# Antibody swaps at the surface of a DUF5615 domain-containing protein

The starting antibody Fv covered a surface near the N-terminus of its target, a DUF5615 domain-containing protein from the Terrabacteria group. This surface comprised two helical segments, the strand between them and adjoining loops. All structures and binding effects described here were computed predictions, not measurements.

Target: MRFLLDESVEFRIATYLAQLGHDVRSIACDYSPGIKDHEVLALAQSEQRILITNDRDFGELIFRQALPHCGVILLRLPYPDLAPKLERLRVALERYSPDTGQFLVVTPRSIRVRRSHRH

Starting design: VH: EVQLVQSGAEVKKPGSSVKVSCKASGGSLRNSEVSWVRQAPGQGLEWMGGIRPIFGSTNYAQKFQGRVTITADESTSTAYMELSSLRSEDTAVYYCAREAILSPSLEDSEVSWGQGTLVTVSS VL: NFMLTQPHSVSESPGKTVTISCTRSSGSIDMMPVYWYQQRPGSAPTTVIYRDVFRQSGVPDRFSGSIDSSSNSASLTISGLKTEDEADYYCQSADDSGTGYVFGGGTKLTVL

Co-folded model of the target and the binder:
């Protein structure tokens, strides 16, 4: 799969994904640090990358402002250590389909798809 | 494979300036981060600053802010570091280093080093 | 800001394994990439490990990099030590914004 990590995500997660054979870019290492969240989202879409982030503000950009995306994995994992974060990410990736552009919310207890409102 | 060739050794007086060049071959500096690192005699490596030419962004270590200017000329694939108001403690070997950015994979972001430029500051 | 602390020196016998530590004083070692450089006397540095774990082209696979979140440290491990491995080794990482870099103090490796 193809990923983009924003500045909120530990670089060790990029290393983990790359060692699994994924195509990974990091905002801090490959782009200009401190670019705005809407610019990060636009980069992810233009490069057809799944965005991985700890920043809940991407939900606002997508579901209230209707900005386009190719998929998002929001990590809400308040672990002090990285190992449990990596295990939850592994489980989330097993469920993720790259063709669907899903917005996944990953917590210690659940992995759920967030969707736009319906009538 | 990118190779970095730096300008030759320089002897400078206190209060003057020095400008060291770093020319890349076998690749472009556009998709690069070029860093400048110095090493005083018998001491370790010290990061001075860097530039990402594609973004036009520069960053400097606080210690050198106001004395260092880092630039790049993409047409000649050459980066420059200028250090002003030289003091005797600025006597060091100055290195450039280049890391590829925007590579297809993290494994493609190797780091190359220049051969170093000795700058001696003496009265 | 932060510091990267390395042992001043380490030594080990040919054929054995050595590990050189690099401990970050503040902020998480996990946030930004860690690099390892080798410098032989009178020479420019060369890259051993970049972006945490990747070996530079031409570096033998007996060199490996690792990160330990619990001790907030990175390590360079060299197995099957050879006399040509005698050098100074430096770690490097960035502040959390990715705009400033810091080197460790360096470690002199002696192969006895």
């Amino acid at each position: 799969m193809r990923f983009l990590l924003d500045e909120s995500v530990e670089f060790r997660i990029a290393t983990y994904l790359a060692q699994l054979g994924h195509d990974v870019r990091s905002i801090a290492c490959d782009y200009s640090p401190g670019i705005k969240d809407h610019e990060v989202l636009a980069l992810a879409q233009s490069e057809q990358r799944i965005l991985i982030t700890n920043d809940r503000d991407f939900g606002e950009l997508i579901f209230r402002q209707a900005l386009p995306h190719c998929g998002v994995i929001l990590l809400r994992l308040p672990y002090p250590d990285l190992a449990p974060k990596l295990e939850r990410l592994r489980v989330a990736l097993e469920r993720y389909s790259p063709d669907t552009g899903q917005f996944l919310v990953v917590t210690p207890r659940s992995i759920r798809v967030r969707r736009s409102h319906r009538h | 494979e990118v190779q970095l060739v730096q300008s030759g050794a320089e002897v400078k007086k206190p209060g003057s300036s020095v400008k060291v060049s770093c020319k890349a071959s076998g690749g472009s500096l556009r998709n690069s981060e070029v860093s400048w690192v110095r090493q005083a005699p018998g001491q370790g490596l010290e990061w001075m600053g860097g530039i990402r030419p594609i973004f036009g962004s520069t960053n400097y270590a606080q210690k050198f802010q106001g004395r260092v200017t880092i630039t790049a000329d993409e047409s000649t694939s050459t980066a420059y570091m200028e250090l002003s108001s030289l003091r005797s403690e600025d006597t060091a070997v100055y290195y450039c280093a280049r890391e590829a950015i925007l590579s297809p994979s993290l494994e493609d972001s190797e780091v190359s080093w220049g051969q170093g430029t000795l700058v001696t500051v003496s009265s | 800001n932060f510091m990267l602390t390395q042992p001043h020196s380490v030594s080990e016998s040919p054929g054995k394994t050595v590990t050189i530590s690099c401990t970050r004083s503040s902020g998480s070692i996990d946030m930004m990439p860690v690099y390892w450089y080798q410098q032989r006397p009178g020479s420019a540095p060369t890259t051993v490990i970049y972006r945490d774990v990747f070996r530079q082209s031409g570096v033998p696979d007996r060199f490996s990099g690792s990160i330990d979140s619990s001790s907030n440290s990175a390590s360079l491990t060299i197995s099957g030590l050879k006399t040509e491995d005698e050098a100074d080794y430096y770690c490097q990482s960035a502040d959390d914004s990715g705009t400033g870099y810091v080197f460790g103090g360096g470690t002199k490796l002696t192969v006895l």

Numbering is sequential along each chain. Binder residues are marked VH or VL, and all others belong to the target.

## VH S103->A + VH L106->P

Together, these CDR-H3 swaps strengthened predicted binding. VH A103 lost the serine's backbone hydrogen bond to R25, and VH P106 rested against A18 alone, whereas the leucine had also reached F11 and A14. Elsewhere, VL D52 gained a salt bridge with R12. That bridge, or a loop stiffened by proline, may have outweighed the losses, but neither swap was isolated. Both were carried forward.

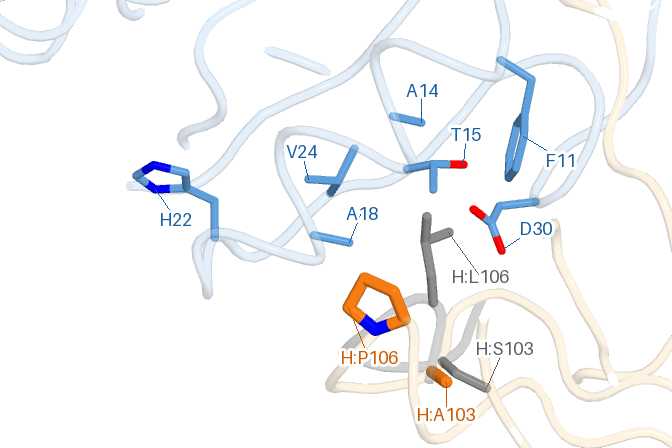
VH S103->A + VH L106->P near target F11, A14 and A18, with old side chains gray, new ones orange and target residues blue. Here and below, any dashes link polar atoms that lie close in one sampled model; the description keeps to bonds found in a majority of the models.

## VH P104->S

This variant was predicted to associate about as readily as the best design so far. The CDR-H3 proline had only grazed D23, and serine stayed similarly peripheral to D23 and V24. The variant was set aside.

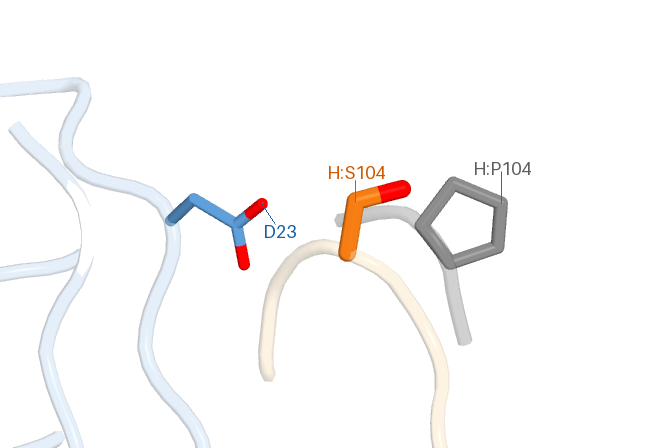
VH P104->S beside target D23.

## VH P104->S + VL D52->N

For this variant, the computed strength of binding grew. In CDR-L2, VL N52 kept the hydrogen bond to T15 but gave up the aspartate's contact with F11 and salt bridge with R12, which now hydrogen-bonded to framework VL S69. VH S104 remained marginal and had been neutral alone, so the gain probably came from the VL swap or the pairing. Both were kept.

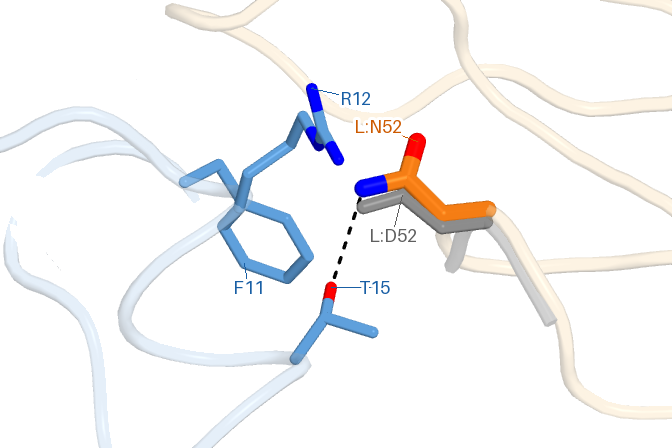
VL D52->N with target F11, R12 and T15.

## VH S57->T

This CDR-H2 swap left modeled binding essentially as it was. Both small hydroxyl side chains merely brushed S32, and a hydrogen bond gained between VL R51 and the C29 backbone brought no evident benefit. Serine stayed.

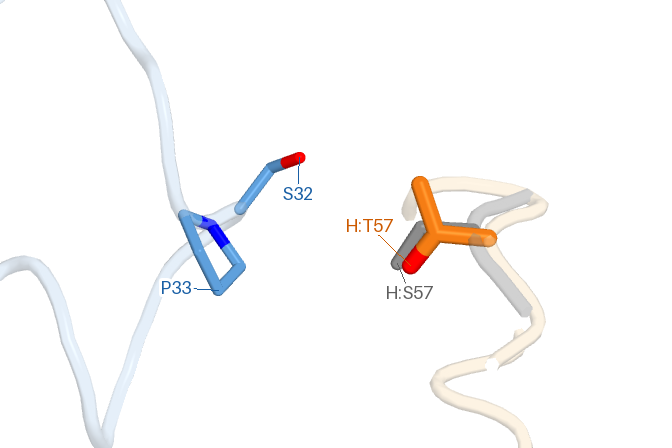
VH S57->T near target S32 and P33.

## VL V53->I + VL S97->R

The double variant was expected to bind about as well as the best design so far. VL I53 lay against T15 and Q19 much as the similarly branched valine had, while VL R97 in CDR-L3 hardly reached P33, like the serine before it. Neither swap was adopted.

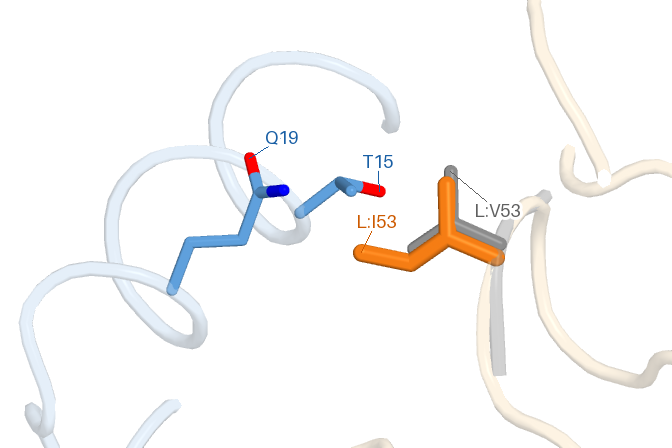
VL V53->I against target T15 and Q19.

## VH R52->K

With lysine at this CDR-H2 position, predicted binding strength persisted. Arginine had hydrogen-bonded to the backbones of A28 and Y31 and leaned on C29. Lysine kept only the Y31 bond, suggesting that a long, positively charged donor could suffice with fewer contacts. Arginine was retained.

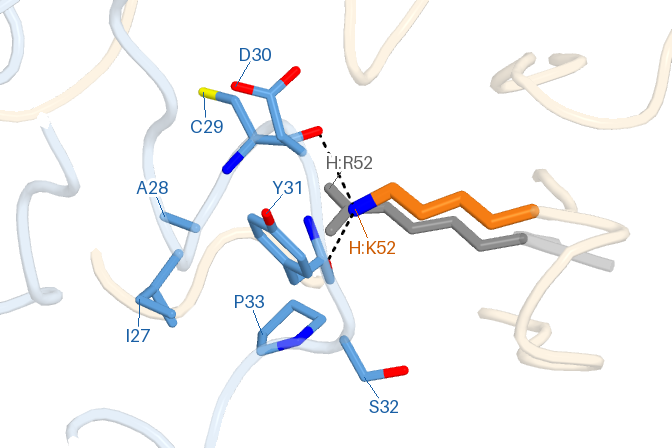
VH R52->K beside target A28, C29 and Y31.

## VL V53->N

This swap greatly weakened predicted binding and was discarded. Asparagine replaced valine's packing against T15 and Q19 with a hydrogen bond to Q19, probably poor compensation for nonpolar cover on that helix. Farther away, VH L102 lost its hydrogen bond and packing with target D30, although VH F55 reached that residue and the VH A103 backbone bonded to R25.

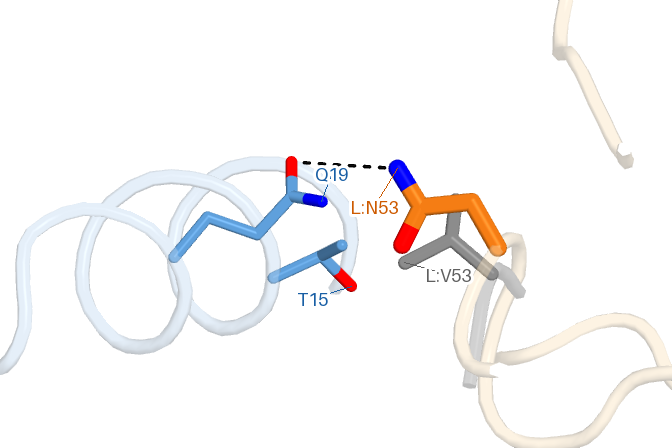
VL V53->N against target T15 and Q19.

## VH R52->A + VL F54->I

This variant was predicted to associate far less readily than the best design so far and was dropped. Alanine could not supply the arginine's hydrogen bonds to A28 and Y31, while VL F54 had only skimmed A18 and Q19. The complex could not be modeled reliably, leaving the new contacts and each swap's share unknown.

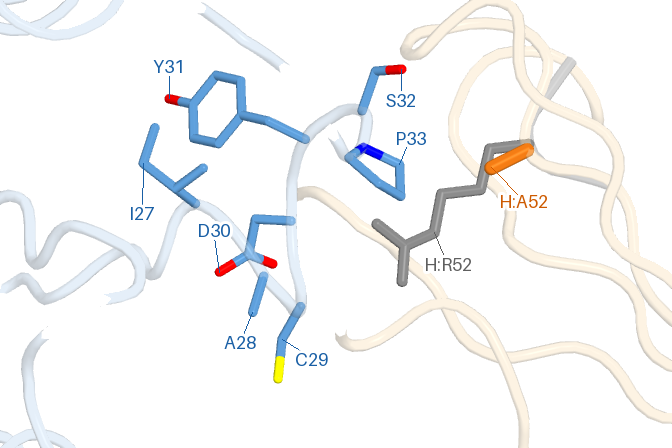
VH R52->A near target A28 and Y31, with the variant laid onto the earlier design's pose.

## VH R52->F

Computed binding strength shrank sharply with this swap, which was not kept. No dependable binding orientation emerged. The likely cause was that a rigid, nonpolar ring could not donate hydrogen bonds to the target backbone as arginine and lysine had.

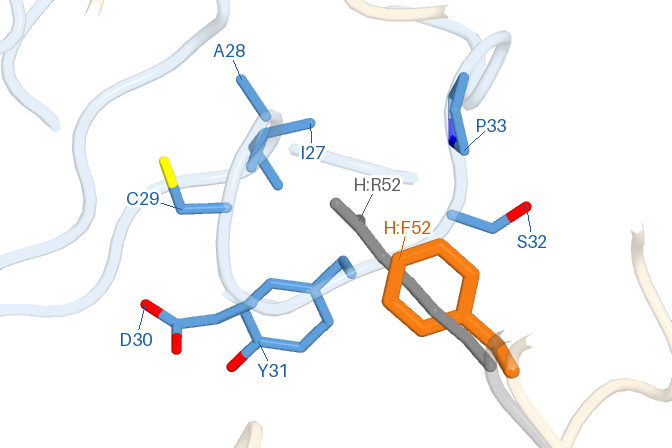
VH R52->F near target A28 and Y31, superimposed on the earlier design's pose.

## VH R52->A + VH I101->H

These swaps weakened modeled binding and were rejected. VH A52 made no stable contact in place of the arginine's. VH H101 preserved the isoleucine's packing against target D30 and added a hydrogen bond to the C29 backbone. Target D30 also gained contact with VH F55 but lost its hold on VH L102. The missing arginine was a plausible cause, though the swaps were not separated.

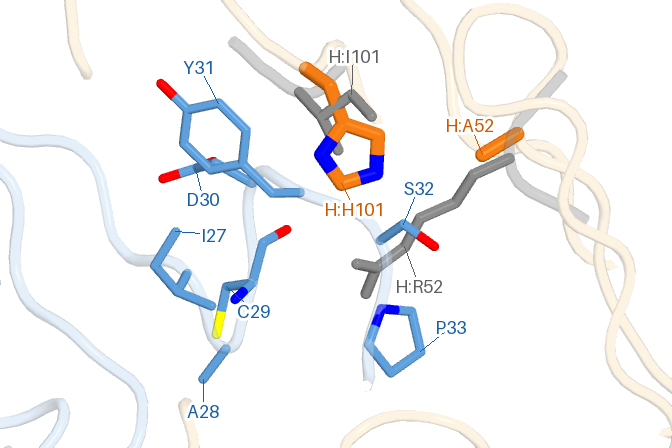
VH R52->A + VH I101->H along target I27 through P33.

## VH S109->Y

This variant was predicted to associate more readily than the best design so far, and replaced it. The CDR-H3 serine had made no lasting contact, whereas tyrosine both packed against and hydrogen-bonded to target D30, presumably owing to its longer reach. VH A103 also gained a backbone hydrogen bond to R25. These gains apparently outweighed losing the VH F55 contact with S32 and the VL R51 salt bridge with target D30.

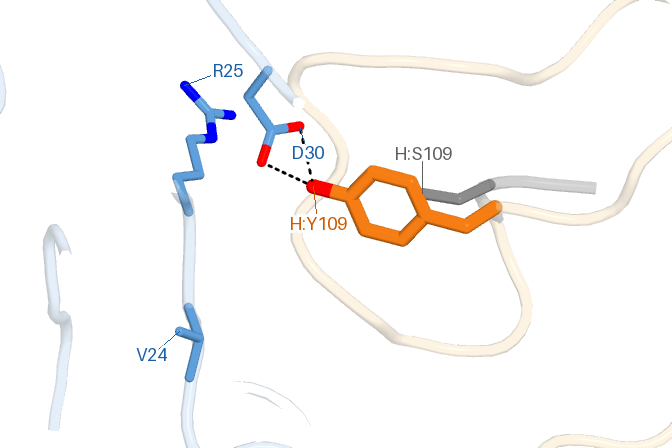
VH S109->Y with target V24, R25 and D30.

## VL V53->L

For this variant, the expected strength of binding held steady. Leucine covered T15 and Q19 as valine had, suggesting that aliphatic character mattered more here than exact shape. Valine remained.

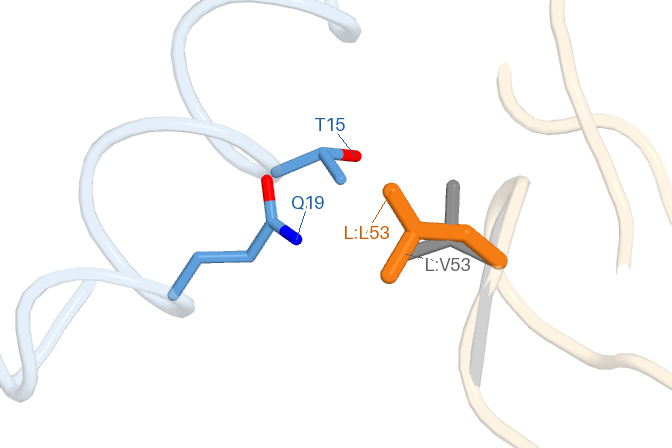
VL V53->L against target T15 and Q19.

## VH R52->W + VH L102->S

This pair severely weakened predicted binding and was discarded. Tryptophan displaced the arginine that had bonded to A28 and Y31, and serine removed a side chain nestled against target R25, D30 and Y31. Either could have been costly, but no trustworthy complex was obtained to show the new contacts.

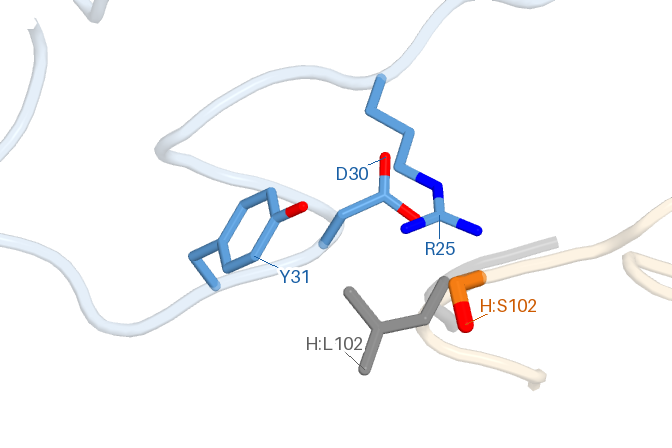
VH L102->S near target R25, D30 and Y31, overlaid on the earlier design's pose.

## VL G98->A

This variant was modeled to bind about as readily as the best design so far. The CDR-L3 glycine had scarcely met A28, and alanine packed against it, perhaps too small an addition to matter. Glycine stayed.

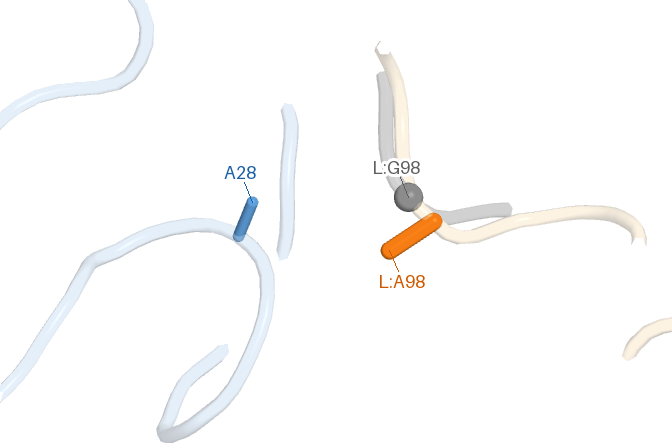
VL G98->A beside target A28.

## VH L102->Y + VL D30->G

Predicted binding strength fell steeply for this variant, and neither swap was kept. VH Y102 retained the leucine's contacts with R25 and Y31 but lost those with target D30. In CDR-L1, VL G30 preserved backbone hydrogen bonds with F11 and R12 but lacked the aspartate's packing against E10 and R12 and its salt bridge with R12.

Hydrogen bonds from VH R52 to A28 and from VH Y109 to target D30 also disappeared, although VH F55 regained S32 and VL R51 recovered its salt bridge. The decline could not be assigned to either swap alone.

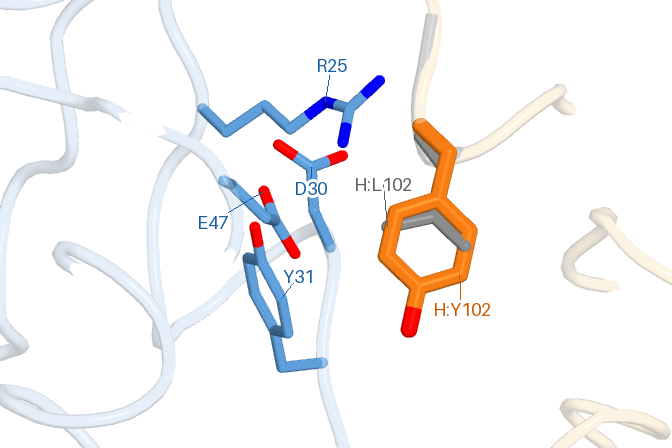
VH L102->Y among target R25, D30, Y31 and E47.

## The resulting design

The best design overall combined VH S103->A + VH P104->S + VH L106->P + VH S109->Y + VL D52->N. It was predicted to bind far better than the start, with a confidently modeled interface.

Final design: VH: EVQLVQSGAEVKKPGSSVKVSCKASGGSLRNSEVSWVRQAPGQGLEWMGGIRPIFGSTNYAQKFQGRVTITADESTSTAYMELSSLRSEDTAVYYCAREAILASSPEDYEVSWGQGTLVTVSS VL: NFMLTQPHSVSESPGKTVTISCTRSSGSIDMMPVYWYQQRPGSAPTTVIYRNVFRQSGVPDRFSGSIDSSSNSASLTISGLKTEDEADYYCQSADDSGTGYVFGGGTKLTVL

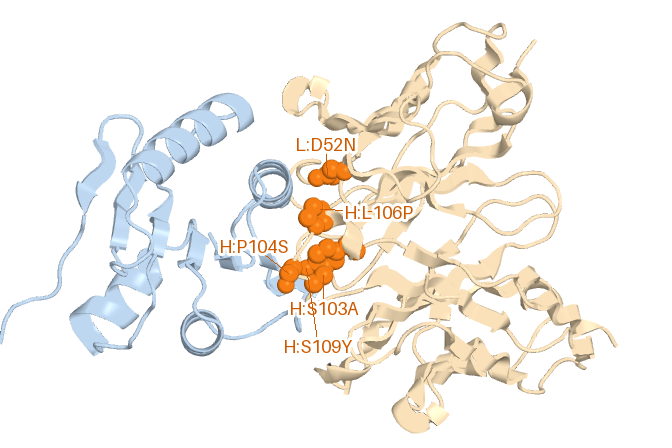
The whole final complex, with the target pale blue, the binder pale orange and side chains that differ from the start as orange spheres.

## What the predictions favored

Around target R25 to Y31, the predictions favored a long, positively charged hydrogen-bond donor at VH 52 and a tyrosine at VH 109 reaching target D30. Nonpolar VH F55, VH I101 and VH L102 supplied the surrounding packing.

Along target E10 to Q19, they favored valine, isoleucine or leucine at VL 53 and, probably, neutral asparagine over aspartate at VL 52. VL D30 and VL M31 held the start of that helix through backbone hydrogen bonds, with the aspartate also pairing with R12. Peripheral VH 57, VL 97 and VL 98 tolerated the swaps tried.

The clearest choices to avoid were phenylalanine at VH 52 and polar asparagine at VL 53. Alanine or tryptophan at VH 52, and replacement of VH L102 or VL D30, also accompanied weaker predicted binding, but were tried only in pairs of swaps.